# A minibinder against a putative gamma-glutamylcyclotransferase

The target is a putative gamma-glutamylcyclotransferase from Pseudomonadota.

Target sequence: MQNNDADALVNLRPENLFIYGSLAPGCPNHHIVDHIQGEWQPGTVEGYLVPKGWGAAMGFPGIVVTGSTKPKEKVKGMMLSSSQLRDNWAMLDDFEGEQYERIIVPVKLESGHIVDAYIYQIKPSK

Starting binder sequence: SPRTERQLNILADGLIFRYRVALMDPEASPEEIRASKARTSEVFRELEPYPGFREKFPDHLGEFLQ

The predicted pose of the binder on its target:
Amino acid sequence: MQNNDADALVNLRPENLFIYGSLAPGCPNHHIVDHIQGEWQPGTVEGYLVPKGWGAAMGFPGIVVTGSTKPKEKVKGMMLSSSQLRDNWAMLDDFEGEQYERIIVPVKLESGHIVDAYIYQIKPSK
Amino acid sequence: SPRTERQLNILADGLIFRYRVALMDPEASPEEIRASKARTSEVFRELEPYPGFREKFPDHLGEFLQ
Repeated sequence: MQNNDADALVNLRPENLFIYGSLAPGCPNHHIVDHIQGEWQPGTVEGYLVPKGWGAAMGFPGIVVTGSTKPKEKVKGMMLSSSQLRDNWAMLDDFEGEQYERIIVPVKLESGHIVDAYIYQIKPSK
Repeated sequence: SPRTERQLNILADGLIFRYRVALMDPEASPEEIRASKARTSEVFRELEPYPGFREKFPDHLGEFLQ
């Protein structure tokens, strides 16, 4: 009799995180997310890469999607779909730090489907 | 919502790595390096009550628990 768990079951719906940097599968910091059970799909986001963020010195620049004055380009990455993301946002936000903000963007999957996902972008400057 | 021990361990490991990158990055400011250390130290203090913490991070205790 799980009468009080109906809200918990609704909260188990998958959320999406688009990863374009060192947290992606096969990249140096994937261990930060590899405990999060889910499905990984390749895709692209419209934005542009800047030599900013904590990973830039390692060859993983940050993305700017909003507030940009530059033409956007296709940025390749991997989208994680998982019902466990809602329990991990605080840890991921702390890991990425104050240089980044988490926003929702459209992701174009290789299937051609467009799906909304969270992304960590470099905070836009004015 | 409060972070679990597992999440804190993952975060600590990631923040140690970020601190090392900041130390070797010629463009990192002293303020960025201090902030990175302080964030790592905060996570270490949250982990300190858990059994096994000192064995998991033995080489980092002096740096982040002071």

All structures and changes in binding described here are computed, not measured.

## The binder's two helices and the target's D94 and F95

Round 1 introduces D13R+L15I+R39M into the binder. D13 hydrogen-bonds to the target's H31, L15 grazes the target's D94 and F95, and R39, on the second helix, hydrogen-bonds to the backbone of that same pair. Here the substitutions lower predicted binding, and the starting design remains the running best. No reliable pose emerges. Methionine cannot reproduce arginine's hydrogen bonds, a plausible cost, though the three changes cannot be separated.

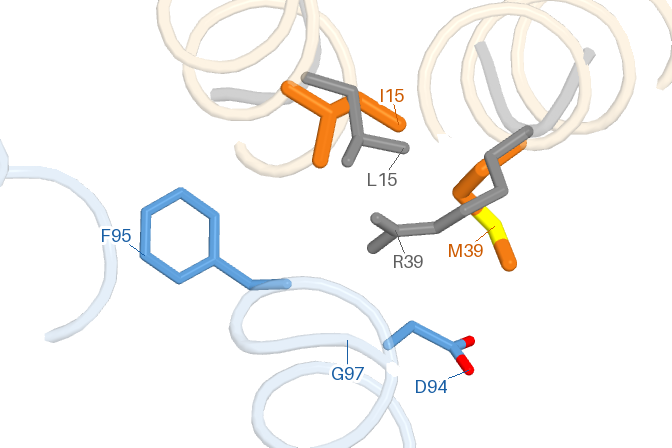
R39M and L15I near the target's D94, F95 and G97, with old side chains in gray, new ones in orange and target residues in blue. Dashes in these pictures mark polar contacts in a single prediction; the text goes by what most predictions agree on, which may be fewer bonds.

Round 2 makes V21A, shortening a side chain that rests on the target's M58. The variant is expected to keep roughly the affinity of the running best and is not retained. Alanine still reaches M58, while the binder's F17 gains the target's P28 and its R18 and R39 rearrange their polar contacts. Valine's extra methyl groups appear dispensable.

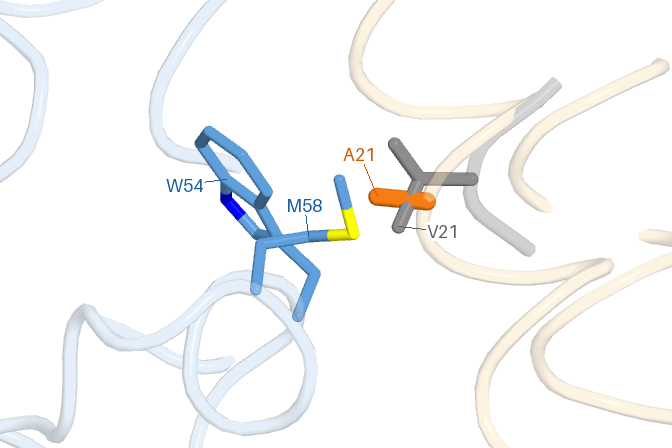
V21A beside the target's W54 and M58.

Round 3 combines D13K+R18Q+D25E+R39L. Besides the hydrogen bonds of D13 and R39, this affects D25, which lies against the target's A57, and R18, which contacts the target's W54 and F95 and hydrogen-bonds to the backbone of F95 and E96. The variant shows greatly reduced predicted binding and is dropped. Its placement is uncertain, but removing both arginines probably leaves several backbone carbonyls on the target without partners.

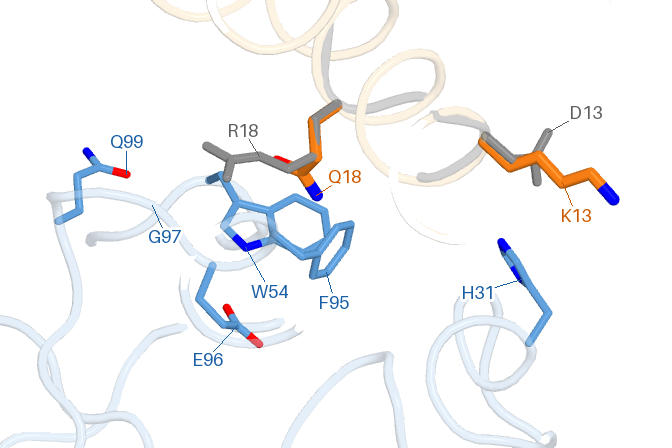
R18Q and D13K overlaid on the earlier pose, near the target's H31, W54, F95 and E96.

Round 4 tests L15F+V21H+R39I, replacing L15 at the edge of the target's D94 and F95, V21 against its M58, and the hydrogen-bonding R39. With these substitutions, the modelled complex seems far more loosely bound, and they are discarded. The pose is again unresolved. Crowding by two new rings and the loss of arginine are both possible causes.

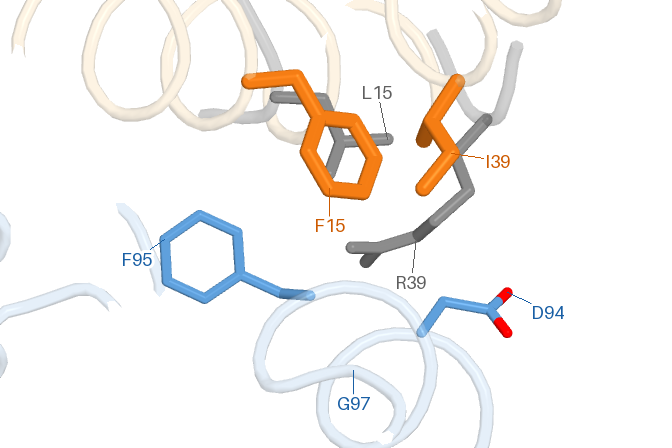
L15F and R39I near the target's D94, F95 and G97.

## Along the binder's first helix

Round 5 makes Q7L. Glutamine hydrogen-bonds to the target's N88 and D87 backbone, and leans on its M91. The variant's predicted binding falls far short of the running best, so Q7 stays. No dependable pose is found. Leucine has no polar group, which suggests that this version of the binder relies on the amide's hydrogen bonds.

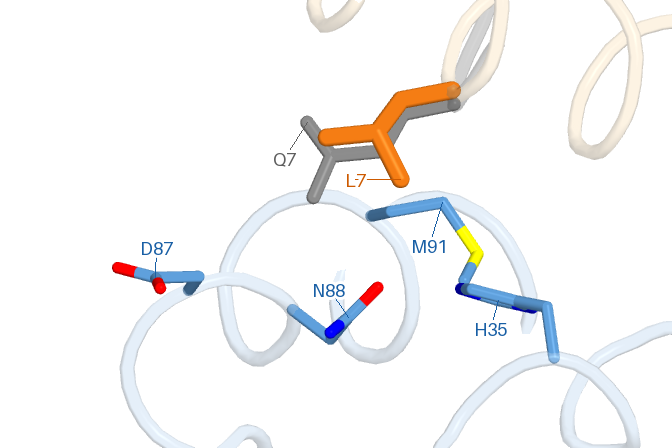
Q7L among the target's H35, D87, N88 and M91.

Round 6 makes A22T, at a position with no persistent target contact. Here the substitution raises predicted binding and gives a new running best. Threonine brushes the target's W54. The binder's R39 trades a backbone hydrogen bond for a salt bridge with the target's D94, and its E32 gains a hydrogen bond to the target's Q99. R18 of the binder shifts a backbone hydrogen bond from E96 to D94 and stops packing against F95. The benefit may come more from this reseating than from threonine's own light contact.

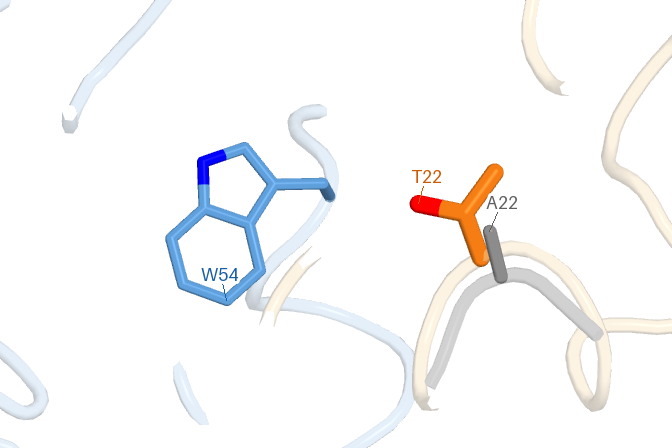
A22T beside the target's W54.

Round 7 makes M24R, where methionine likewise makes no lasting contact. The variant is predicted to gain affinity for the target and becomes the running best. Arginine finds no regular partner either, so the contacts do not explain the gain.

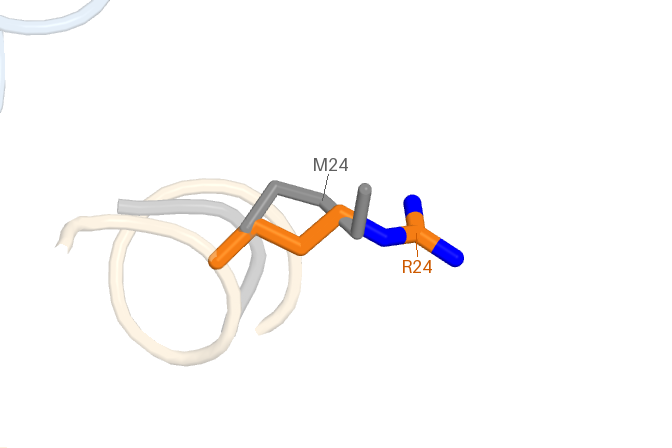
M24R, with no target residue close enough to be drawn.

Round 8 combines L11M+R18N+R39W. L11 sits against the target's M91, D94 and F95, R18 lies on its W54 while hydrogen-bonding to the D94 and F95 backbone, and R39 pairs with D94. The variant shows sharply reduced computed binding and is set aside. It has no well-defined pose. Asparagine is probably too short to stand in for R18 and tryptophan cannot form a salt bridge, although L11M may also contribute.

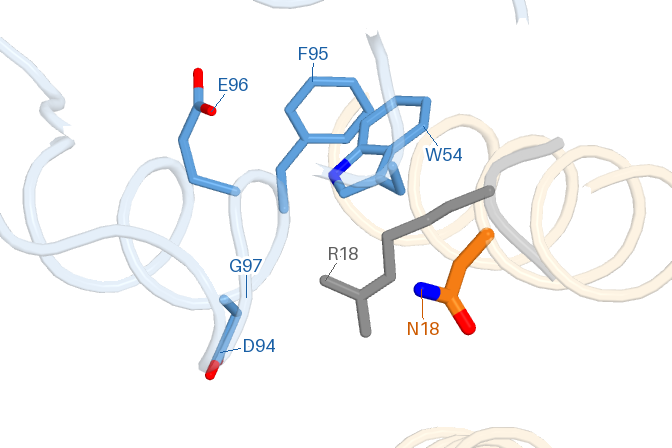
R18N overlaid on the earlier pose, near the target's W54, D94, F95 and E96.

Round 9 makes G14N, at a glycine that just touches the target's I32 and F95. With G14N, the predicted complex seems much more loosely bound, and glycine is kept. The variant cannot be placed with confidence. The helix probably approaches this hydrophobic surface too closely to accommodate an amide side chain.

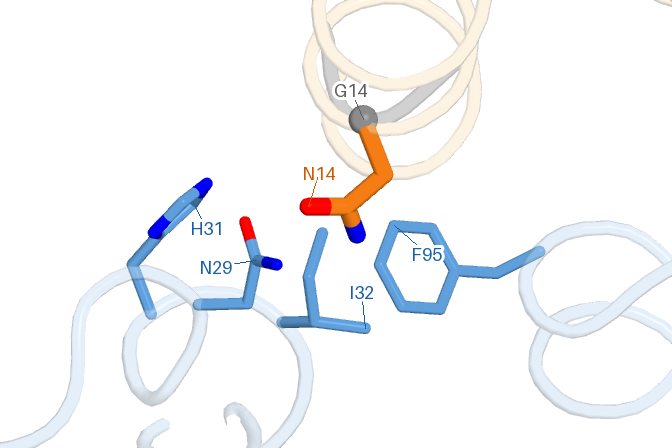
G14N overlaid on the earlier pose, among the target's N29, H31, I32 and F95.

## The rim and the hydrophobic patches

Round 10 tests V21A+T40V+P58R. V21 now rests on the target's W54 and M58, whereas the binder's T40 and P58 make no sustained contact. The variant's predicted binding outperforms the running best, and all three substitutions carry forward. A21 keeps both contacts, and V40 and R58 make none. The binder's F17 exchanges the target's M58 for P28, and its R24 settles against M58. The binder's D13 loses its hydrogen bond to H31, and its R3 leaves the target's A90. V21A alone was neutral earlier, so the gain may depend on the other two changes or on the newer background.

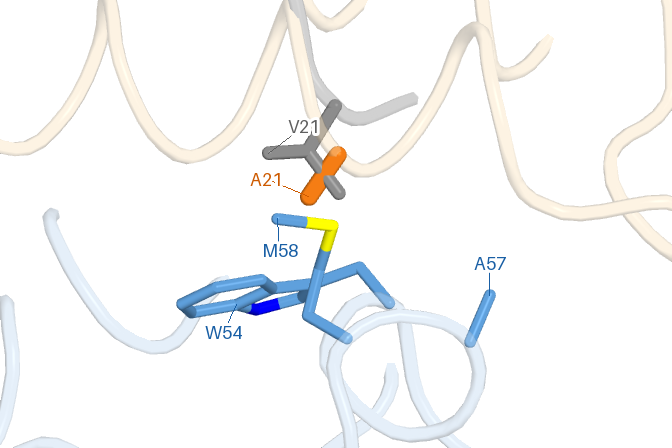
V21A beside the target's W54, A57 and M58.

Round 11 combines Q7L+D13T+E27D+S36A. Q7 still hydrogen-bonds to the target's D87 and N88, D13 only skims its H31, and E27 and S36 have no regular partners. Here the substitutions raise predicted binding, and the variant takes over as the running best. L7 lightly touches the target's H35, D87, N88 and M91, T13 lies against H31, D27 grazes the target's P51, and A36 stays clear. The binder's F17 regains M58, while its R3 loses a salt bridge to D94. Q7L was very costly alone, so better packing elsewhere may have made glutamine's hydrogen bonds expendable.

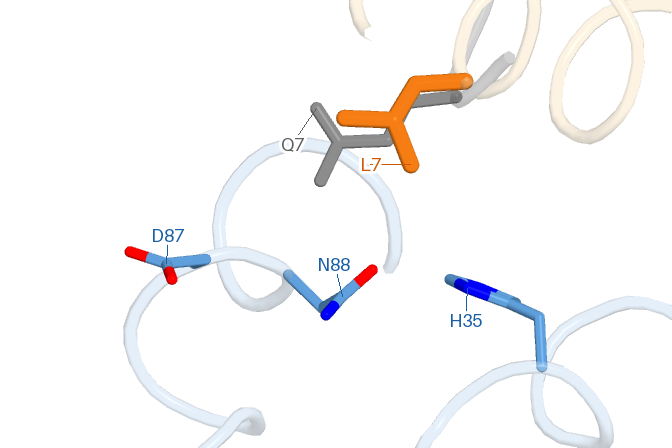
Q7L near the target's H35, D87 and N88.

Round 12 tests I10L+F17V+A21S+R39I. On the target, I10 contacts I32, H35 and M91; F17 spans P28, N29, W54 and M58; A21 meets W54 and M58; and R39 pairs with D94. The variant is expected to lose much of its affinity and goes no further. No convincing pose results. Valine cannot cover the area of a phenyl ring and isoleucine carries no charge, but no single cause is isolated.

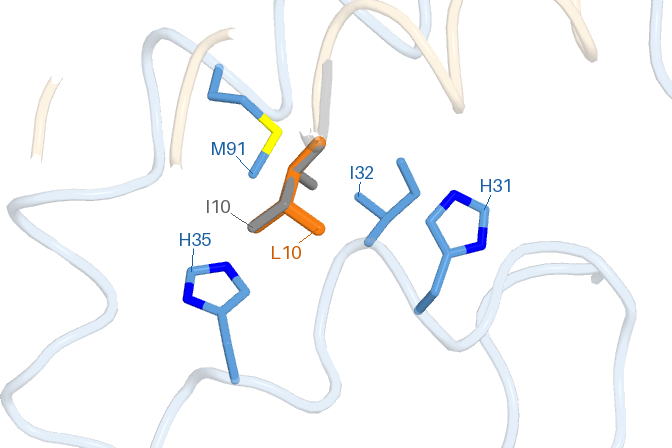
I10L overlaid on the earlier pose, among the target's H31, I32, H35 and M91.

Round 13 makes T13R+D25T. T13 lies against the target's H31, and D25 skirts its G53, W54 and A57. The variant shows improved predicted binding and becomes the running best. R13 keeps the H31 contact, and T25 lightly touches W54 and A57. Removing a carboxylate beside these nonpolar residues may help, although the contacts change too little to settle the matter. Arginine evidently fits at position 13, making it a less likely culprit in round 1.

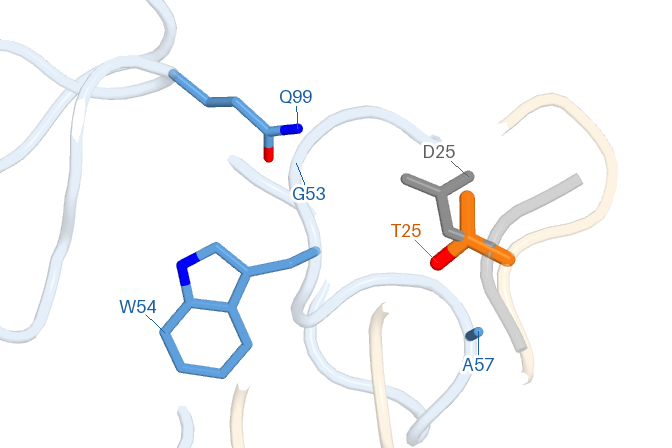
D25T near the target's G53, W54, A57 and Q99.

## The middle of the first helix

Round 14 combines L15N+R18Q+A21E. L15 borders the target's D94 and F95, R18 bonds to their backbone and lies on the target's W54, and A21 meets W54 and M58. With these changes, the modelled complex seems far more loosely bound, and none is kept. The pose is indeterminate. Glutamine lacks arginine's reach, and glutamate probably brings an unpaired charge against a nonpolar patch.

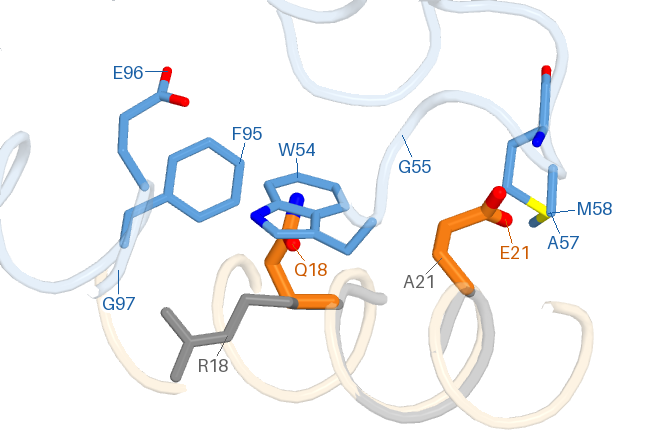
R18Q and A21E overlaid on the earlier pose, near the target's W54, M58, F95 and E96.

Round 15 tests R13T+L15V+T22G. R13 rests on the target's H31, L15 brushes its D94 and F95, and T22 brushes its W54. The variant's computed binding underperforms the running best by a wide margin, and it is dropped. No trustworthy pose is obtained. Since T13 was tolerated earlier, the likelier causes are valine and glycine, which both favor helices less than the residues they replace.

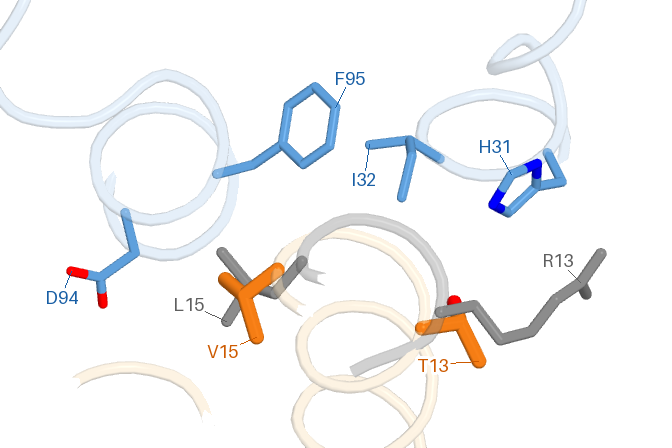
R13T and L15V near the target's H31, I32, D94 and F95.

Round 16 makes G14F+A21R. G14 lies just within reach of the target's N29, H31, I32 and F95, and A21 sits against its W54 and M58. Here the pair lowers predicted binding steeply and is discarded. The variant has no clear placement. Large side chains at two close approaches probably hold the helix off the target, consistent with G14N.

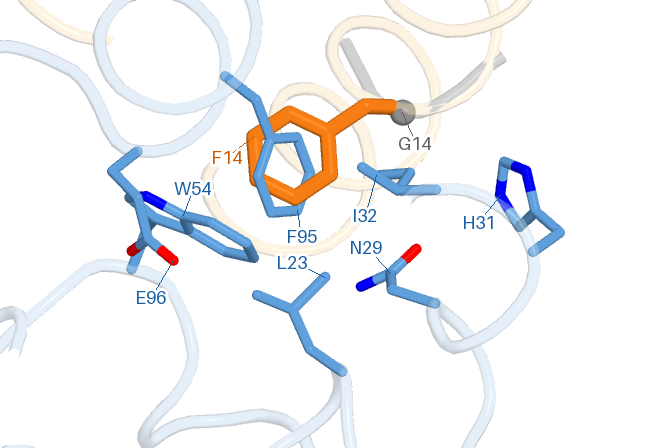
G14F overlaid on the earlier pose, among the target's N29, H31, I32, W54 and F95.

Round 17 makes R13E, reversing the charge of the residue against the target's H31. The variant is predicted to keep about the affinity of the running best, and R13 stays. Glutamate touches H31 only lightly, so neither charge nor close packing seems to matter much here.

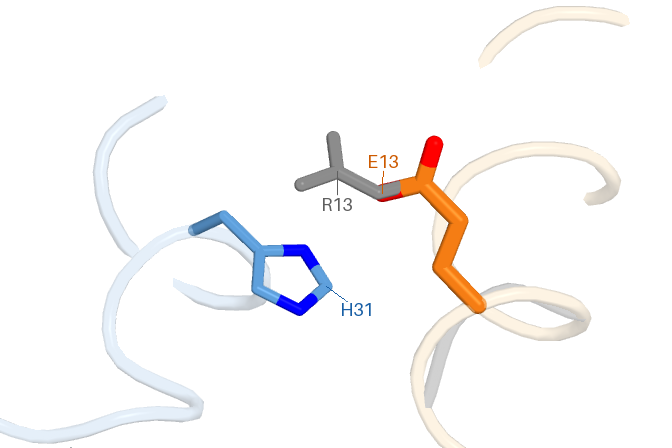
R13E beside the target's H31.

## The whole interface

The best design is that of round 13, carrying Q7L+D13R+V21A+A22T+M24R+D25T+E27D+S36A+T40V+P58R. Its modelled interface is confident, and its predicted binding is far better than that of the start.

Final binder sequence: SPRTERLLNILARGLIFRYRATLRTPDASPEEIRAAKARVSEVFRELEPYPGFREKFRDHLGEFLQ

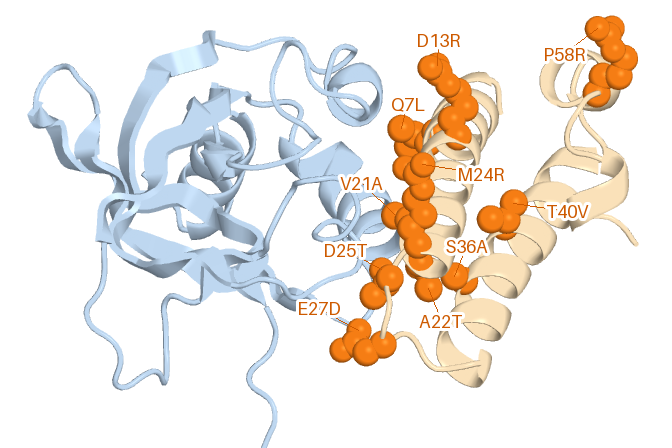
The final complex, with the target in pale blue, the binder in pale orange and side chains that differ from the start as orange spheres.

The predictions favor a helix with a hydrophobic face: I10 against the target's I32, H35 and M91, L11 against its M91, D94 and F95, and an aromatic F17 across its P28, N29, W54 and M58. They also favor two long, positively charged hydrogen-bond donors, R18 for the backbone of the target's D94 and F95, and R39 for the D94 carboxylate. Every variant that replaces one of these five binder residues, or L15, fares worse, though none of those substitutions is tested alone.

Close approaches call for small side chains: glycine at binder position 14, and alanine or valine at 21, where larger or polar replacements appear only in poorly scoring combinations. The rim is more permissive. Threonine at binder position 22 and arginine at 24 each improve predicted binding, position 13 accepts either charge, and leucine at 7 depends on its background. The models chiefly argue against filling the space at 14, putting bulk or charge at 21, and stripping the arginines from the target's D94 and F95.